Designing a minibinder for a MarR family regulator

How does a small helical protein grip a surface where nonpolar patches lie among glutamines, threonines and charged side chains? It has to cover the patches while finding partners for the polar groups it removes from water. Here that surface belongs to a DNA-binding MarR family transcriptional regulator from Actinomycetota, and the binder has 86 residues.

Target sequence: MPASDQPTPPPPCGTEIPRLGYLLKHAALHYMRLTAAELEPLGIGPQQWAALNCLDEQAGLSQREVAELLGVDRTTMVALIDHLQKQGWVERHPRPDDRRKNDVRLTAEGRDVLRRGADVIDDCERRFLAALPDPGADQFKRALQAVIDAG

Starting binder: MSLEELIDKLEEDDKKNVKGMLEIGKKFEEHDFTLKELKKMAKEYNRNLRAIAKKVVKGDELVEEVFVQIMNKNFLFFFFVFFLKQ

In silico complex, binder last:
Amino acid sequence: MPASDQPTPPPPCGTEIPRLGYLLKHAALHYMRLTAAELEPLGIGPQQWAALNCLDEQAGLSQREVAELLGVDRTTMVALIDHLQKQGWVERHPRPDDRRKNDVRLTAEGRDVLRRGADVIDDCERRFLAALPDPGADQFKRALQAVIDAG
Amino acid sequence: MSLEELIDKLEEDDKKNVKGMLEIGKKFEEHDFTLKELKKMAKEYNRNLRAIAKKVVKGDELVEEVFVQIMNKNFLFFFFVFFLKQ
């Protein structure tokens, strides 16, 4: 008879095993802290980098559309874009024929910091997953994707 | 300057909004919450953030330094807030 005769372990008294939600949240916090720390020498934070990435990938996105992708309201997005412009990473190019599609574009310096940040983030991912030797890192990412897809 | 030092220099309304956002970010990191609780936290957080962002748009450089640091510090909470709106 398979496993039905195995003793059931007693209920743990004072269990220390975290639930999955705790594990996922803390893994995400660890990843974000690592990326923030490694981006710091470039003078850019993770939110700023994400905004540059969105702007680079999609010519013609309005500021409202970028705000929706980043989960911030319109005023917050304007403040973020103002800051990125002060840093010399973006420029505004108003569209005279369609005001619903403001053209915010990366400068050459903005594309450079985006590219260097991407290299940092790629390295952070490798370091974050370093405890999972091949093929464990690929298996971990695929498992996360499968869970996400099942939702 | 440290974020704490910058906060101490803010006007009282700005200081209250910023401290409220930091408290929400800390609670998010330290505790589990229901979806209803997270939506309420997100609404309060975004109201405070919008108030700060208005000062940044008007050119307040002290508030801008705080704004940038808070946005980066609470980045994961921002993602959760965004997905809660889906």

Every structure and binding outcome described here is computed rather than measured. Each mutant is made from, and compared with, the baseline: the best design so far, initially the starting binder.

1. Problem: Gain, loss or no change from switching binder lysine 85 to threonine? Solution: Essentially no change is predicted. Lys85, in helix 4, only grazes target Gly71, and threonine makes no lasting contact, while binder Phe78 settles against Gly71. There seems to be little to lose at this fringe position, and the baseline stays.

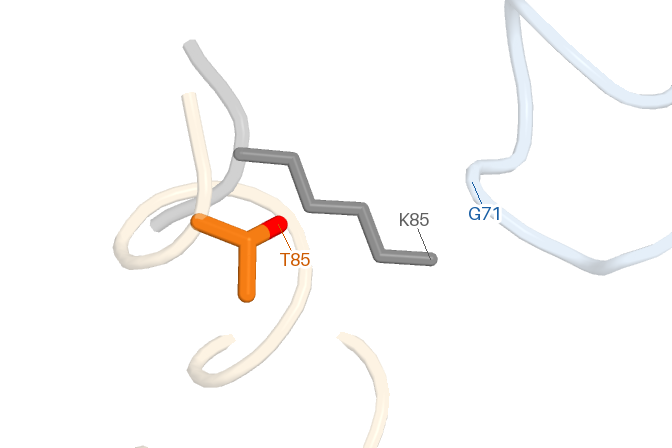
Binder lysine 85 to threonine beside target Gly71, with the old side chain gray, the new one orange and the target blue. The close-ups each come from a single predicted structure, whose polar contacts are dashed; the text counts only contacts that most of the models share.

2. Problem: Good or bad for binding: binder phenylalanine 28 to valine with alanine 53 to valine? Solution: Very bad, by prediction. In the baseline, Phe28 in helix 2 lies against target Lys25 and hydrogen-bonds to it through the backbone, while Ala53 in helix 3 meets target Thr75 and Thr76. The mutant cannot be placed reliably and is dropped. Lost aromatic surface or crowding by a branched side chain could be responsible.

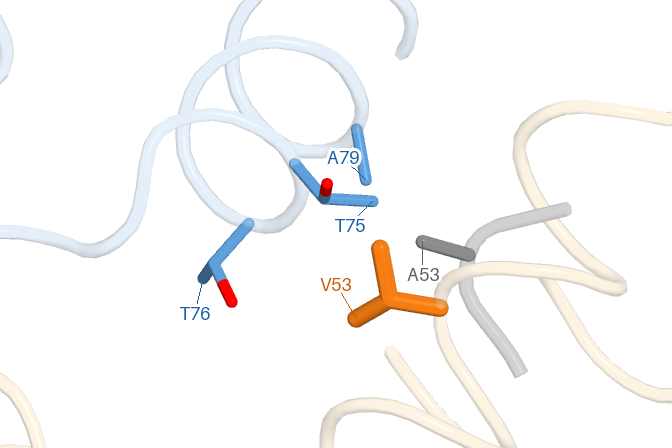
Binder alanine 53 to valine, with target Thr75, Thr76 and Ala79.

3. Problem: Is it worth changing binder glutamate 29 to aspartate and valine 56 to isoleucine? Solution: Probably not; binding is predicted to fall steeply. Baseline Glu29 touches target Leu29 and forms a salt bridge with target Arg33, and Val56 rests on target Ala79. One side chain shortens and the other grows, but without a trustworthy model of the complex, this mutant alone cannot show which matters.

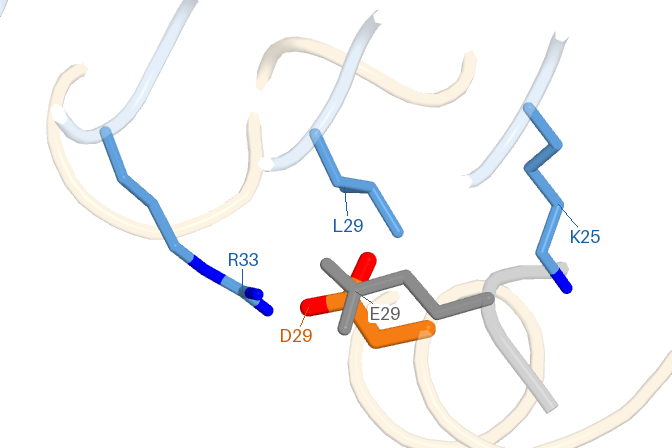
Binder glutamate 29 to aspartate, with target Lys25, Leu29 and Arg33.

4. Problem: In what direction, if any, would changing binder glutamate 64 to leucine move binding? Solution: Downward, in the prediction. Glu64, in helix 4, hydrogen-bonds to target His83 and pairs with the charge of target Lys86. Leucine touches His83 but can form neither bond. Binder Glu61 takes over the bridge to Lys86, apparently without making up the loss, so Glu64 stays.

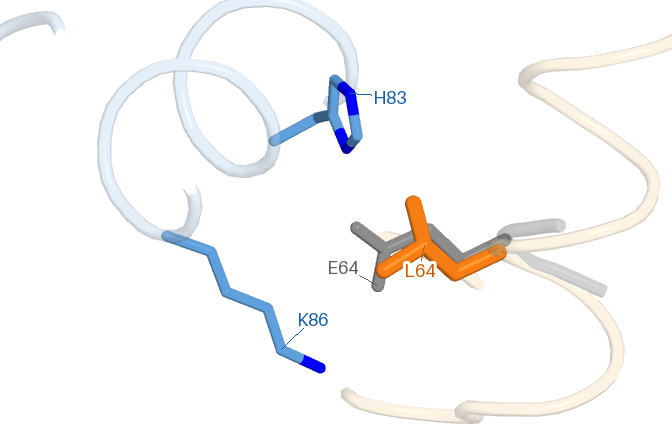
Binder glutamate 64 to leucine, with target His83 and Lys86.

5. Problem: What happens to predicted affinity on changing binder glutamate 29 to aspartate alone? Solution: It holds about steady, and the baseline stands. The shorter acid loses the bridge to target Arg33 and only brushes target Lys25 and Leu29. Binder Glu30 and His31 gain hydrogen bonds to target Thr8 and Gln6, respectively, which may compensate. This points to Ile56, alone or in combination, as the trouble in mutant 3.

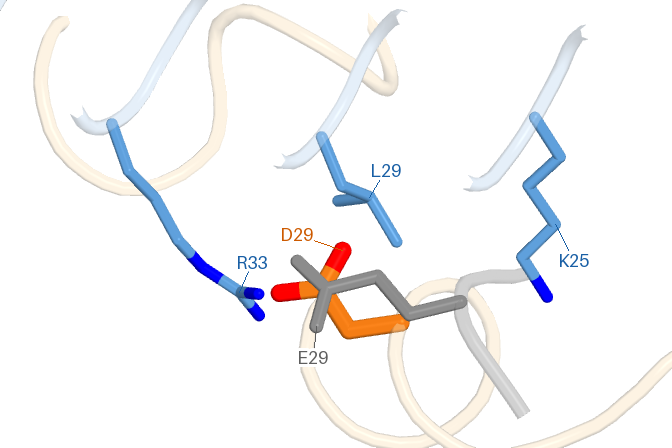
Binder glutamate 29 to aspartate, near target Lys25, Leu29 and Arg33.

6. Problem: Gain, loss or no change from binder phenylalanine 67 to histidine with asparagine 72 to aspartate? Solution: A predicted loss, so neither is kept. Both sit in helix 4. Asp72 preserves the contacts with target Gly45, Pro46, Gln47 and Gln48. His67, however, scarcely reaches target Thr76 and Ala79, which phenylalanine covers, and binder Leu49 also leaves Thr76. The smaller, more polar ring is the likelier cause, though it is not tested alone.

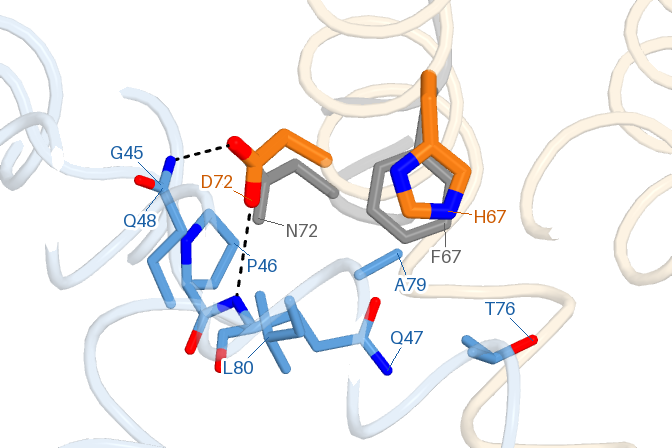
Binder asparagine 72 to aspartate and phenylalanine 67 to histidine, with target Gly45 through Gln48, Thr76, Ala79 and Leu80.

7. Problem: Is it worth changing binder lysine 26 to aspartate and glutamate 29 to aspartate? Solution: Not for binding; little change is expected, and the baseline remains. Position 26, in helix 2, has no stable target contact with either charge. Asp29 this time retains both target Leu29 and the bridge to target Arg33. Aspartate thus fares similarly with or without that bridge, suggesting it is not decisive.

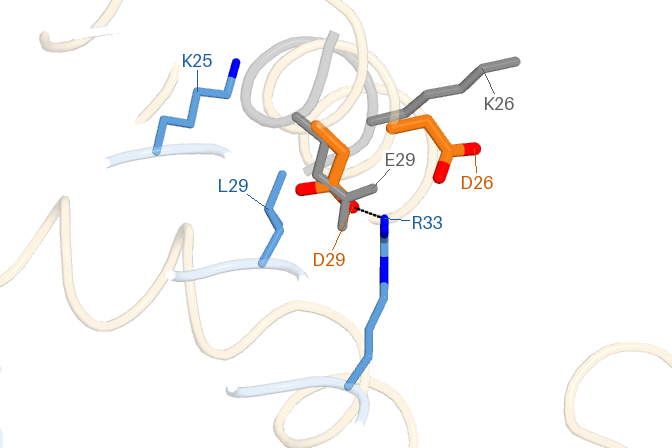
Binder glutamate 29 to aspartate and lysine 26 to aspartate, with target Lys25, Leu29 and Arg33.

8. Problem: Good or bad for binding: binder glutamate 64 to lysine with leucine 76 to methionine? Solution: Bad, according to the prediction. No dependable arrangement emerges, so only baseline contacts offer clues. Lysine would put a positive charge near target Lys86, and flexible methionine might fit less well where Leu76 meets target Ala28 and Leu29. Both changes are discarded.

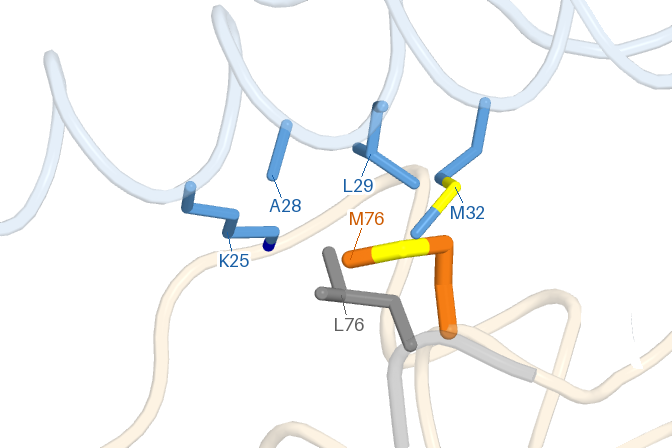
Binder leucine 76 to methionine, with target Lys25, Ala28, Leu29 and Met32.

9. Problem: Which way, if any, would binder phenylalanine 28 to tyrosine and glutamate 64 to proline move binding? Solution: Predicted binding moves down, and the mutant's placement is uncertain. Proline removes the acid that engages target His83 and Lys86 and may distort helix 4. Tyrosine adds a hydroxyl to the ring beside target Lys25, with an effect that cannot be separated from proline's.

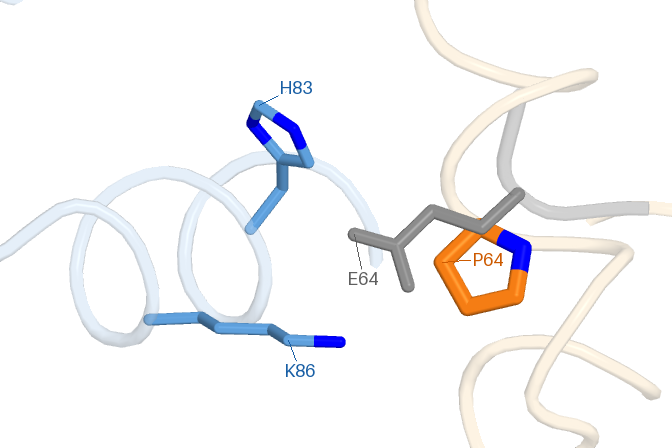
Binder glutamate 64 to proline, with target His83 and Lys86.

10. Problem: How does predicted affinity respond to binder phenylalanine 82 to leucine? Solution: It stays about level. Late in helix 4, Phe82 spreads over target Leu69, Leu70 and Gly71, whereas leucine reaches only Gly71. The broader aromatic contact appears dispensable, but the baseline is retained.

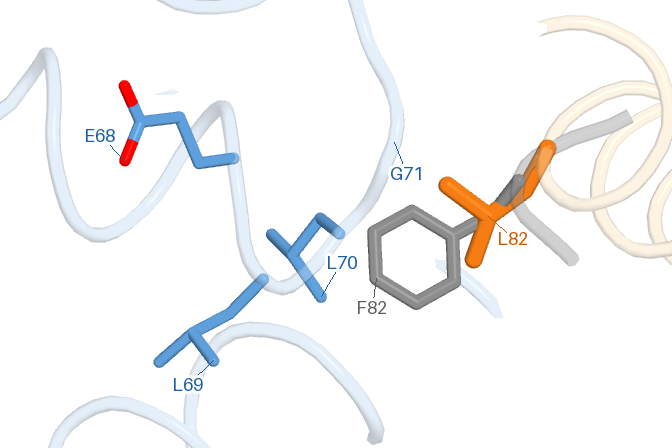
Binder phenylalanine 82 to leucine, with target Glu68, Leu69, Leu70 and Gly71.

11. Problem: Gain, loss or no change from binder glutamate 61 to tyrosine? Solution: No appreciable change is computed, and tyrosine is not adopted. Glu61, in helix 4, just skims target Lys86, and tyrosine finds no steady partner. With binder Glu64 already pairing with that lysine, a second acid probably adds little.

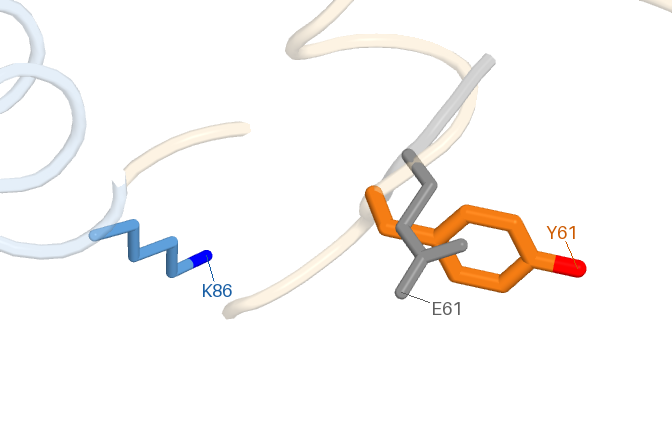
Binder glutamate 61 to tyrosine, with target Lys86.

12. Problem: Good or bad for binding: binder glutamate 64 to aspartate with phenylalanine 78 to leucine? Solution: Bad, as modelled. Asp64 keeps the hydrogen bond to target His83 but, one carbon shorter, loses target Lys86. Further along helix 4, Phe78 rests on target Val72, while leucine only grazes that residue and Gly71. Either loss could contribute, and neither change is kept.

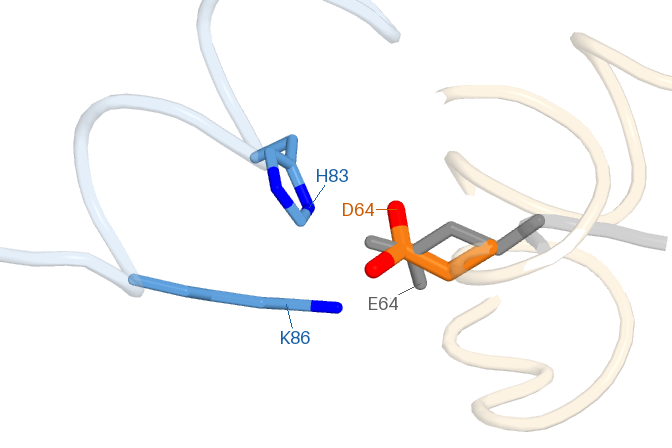
Binder glutamate 64 to aspartate, with target His83 and Lys86.

13. Problem: Is it worth changing binder phenylalanine 28 to leucine and phenylalanine 67 to tyrosine? Solution: Probably not; weaker binding is predicted. The complex is too uncertain to reveal new contacts. Leucine removes the ring next to target Lys25, and tyrosine may bury an unpartnered hydroxyl near target Thr76 and Ala79, but either explanation is conjecture.

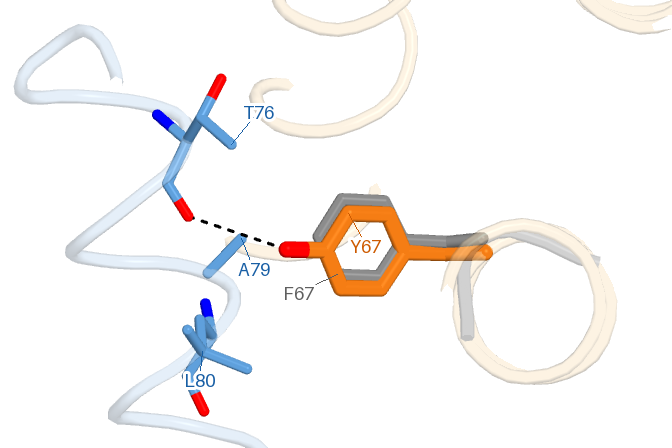
Binder phenylalanine 67 to tyrosine, with target Thr76, Ala79 and Leu80.

14. Problem: In what direction, if any, would binder glutamate 64 to aspartate and phenylalanine 75 to tyrosine move binding? Solution: Downward, by prediction, leaving the baseline in place. Asp64 now bridges to target Lys86 but misses His83, so again the shorter acid holds only one partner. Phe75, in helix 4, nestles among target Met32, Pro46, Gln47 and Ala50; tyrosine loses Pro46 and Ala50. Its hydroxyl may suit this largely nonpolar patch poorly, though the two effects are entangled.

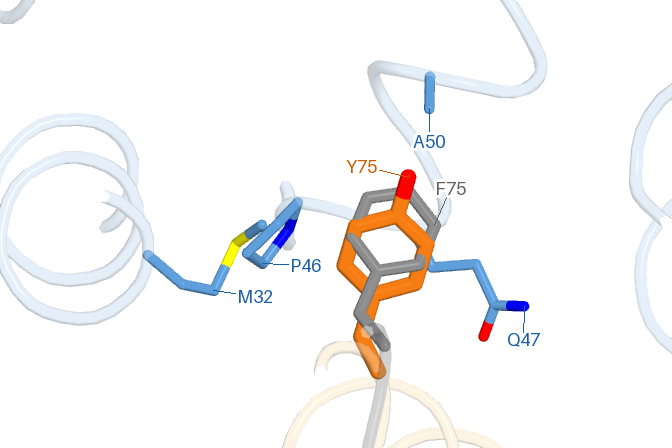
Binder phenylalanine 75 to tyrosine, with target Met32, Pro46, Gln47 and Ala50.

15. Problem: What happens to predicted affinity with binder valine 57 to isoleucine and lysine 73 to leucine? Solution: It rises, and this mutant becomes the baseline. Ile57, in helix 3, meets target Val78 and Ala79 just as valine does. Position 73, in helix 4, has no persistent target contact before or after, and binder Ala53 loses touch with target Thr76. These contacts do not explain the gain; a snugger fit or a steadier helix is possible.

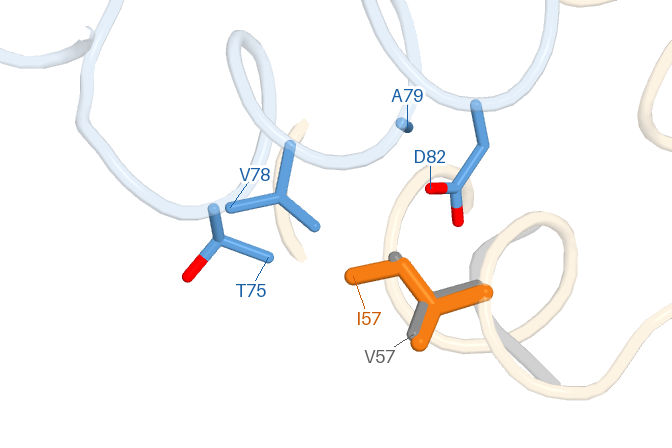
Binder valine 57 to isoleucine, with target Thr75, Val78, Ala79 and Asp82.

16. Problem: Gain, loss or no change from binder phenylalanine 78 to asparagine? Solution: A predicted gain, and Asn78 joins the baseline. In the preceding baseline, the ring merely brushes target Gly71, whereas asparagine hydrogen-bonds to target Gln47. A small amide with a polar partner seems more useful here than a large, underused hydrophobic group.

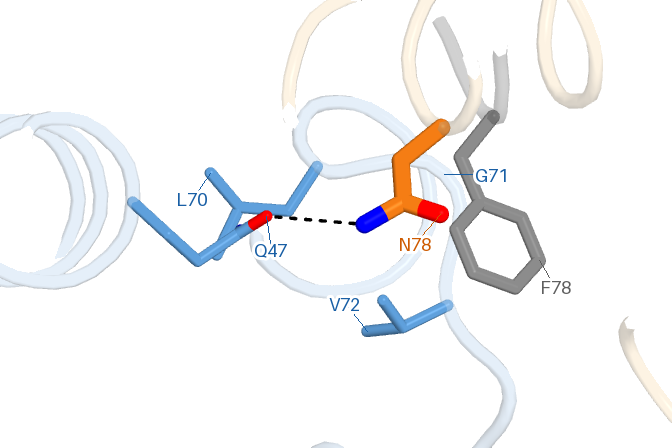
Binder phenylalanine 78 to asparagine, with target Gln47, Leu70, Gly71 and Val72.

17. Problem: Good or bad for binding: binder threonine 34 to valine with leucine 76 to aspartate? Solution: Very bad, in the prediction, and both are rejected. Thr34 lies in a loop without steady target contact, while Leu76 covers target Ala28 and Leu29. No reliable complex is obtained. Forcing a charge against that nonpolar patch is a plausible cause, although the loop change may contribute.

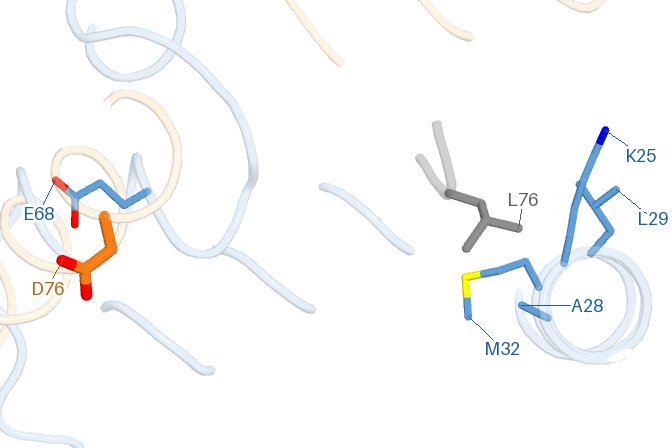
Binder leucine 76 to aspartate, laid onto the baseline's pose, with target Lys25, Ala28, Leu29, Met32 and Glu68.

18. Problem: Is it worth changing binder asparagine 72 to aspartate and phenylalanine 82 to asparagine? Solution: Probably, yes; a gain in binding is predicted, and both are carried forward. Asp72 keeps asparagine's contacts and adds a hydrogen bond to the backbone of target Gln48, a residue that binder Val68 now touches too. Asn82 retains target Gly71 but gives up the ring's contact with target Glu68. A carboxylate plausibly suits the backbone NH groups near the start of a target helix, though neither change is isolated. That reading also fits His67 being the liability in mutant 6.

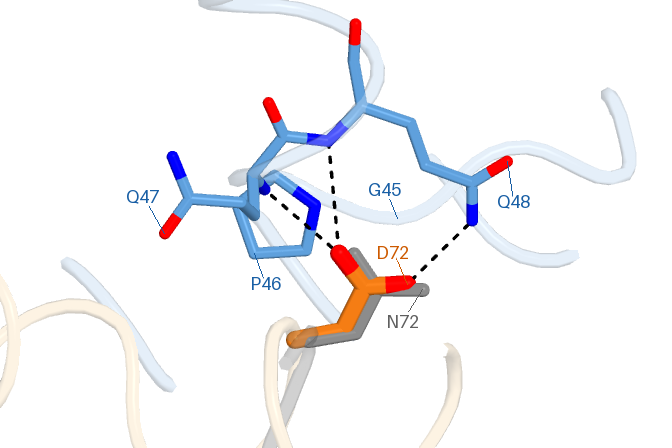
Binder asparagine 72 to aspartate, with target Gly45, Pro46, Gln47 and Gln48.

The best design is mutant 18, which carries Ile57, Asp72, Leu73, Asn78 and Asn82. It is predicted to be a far better binder than the start, and its interface is modelled with confidence.

Final binder: MSLEELIDKLEEDDKKNVKGMLEIGKKFEEHDFTLKELKKMAKEYNRNLRAIAKKVIKGDELVEEVFVQIMDLNFLFNFFVNFLKQ

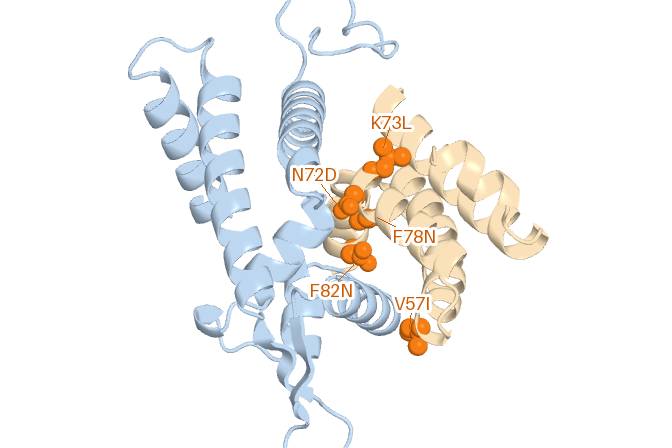
The final complex, with the target pale blue, the binder pale orange and side chains that differ from the start as orange spheres.

What does this target want from a binder? The predictions favor a helix 4 that combines nonpolar packing with well-placed polar groups. Binder Phe67 covers target Thr76, Ala79 and Leu80; binder Phe75 sits among target Met32, Pro46, Gln47 and Ala50; and binder Leu76 covers target Ala28 and Leu29. Among the binder's polar positions, 64 favors glutamate, long enough to reach both target His83 and Lys86, and 78 favors asparagine, facing target Gln47. Aspartate at 72, favored together with Asn82, engages the backbone of target Gln47 and Gln48.

The neighboring helices complete the modelled interface. Binder Phe28 lies against target Lys25, and binder Arg50 pairs with target Asp73. Compact Ala53 and Val56, along with Ile57, which is favored together with Leu73, line the target helix bearing Thr75, Val78 and Ala79.

The predictions argue against replacing binder Glu64. Less directly, since the evidence comes from paired changes, they discourage extra bulk at binder positions 53 and 56, more polar rings at 67 and 75, and replacing Phe28 or Leu76, especially with a charge at 76. The changes tried at 26, 61 and 85 offer little. Overall, the predictions favor keeping hydrophobic side chains where they are well seated and adding polar ones where the target offers a partner.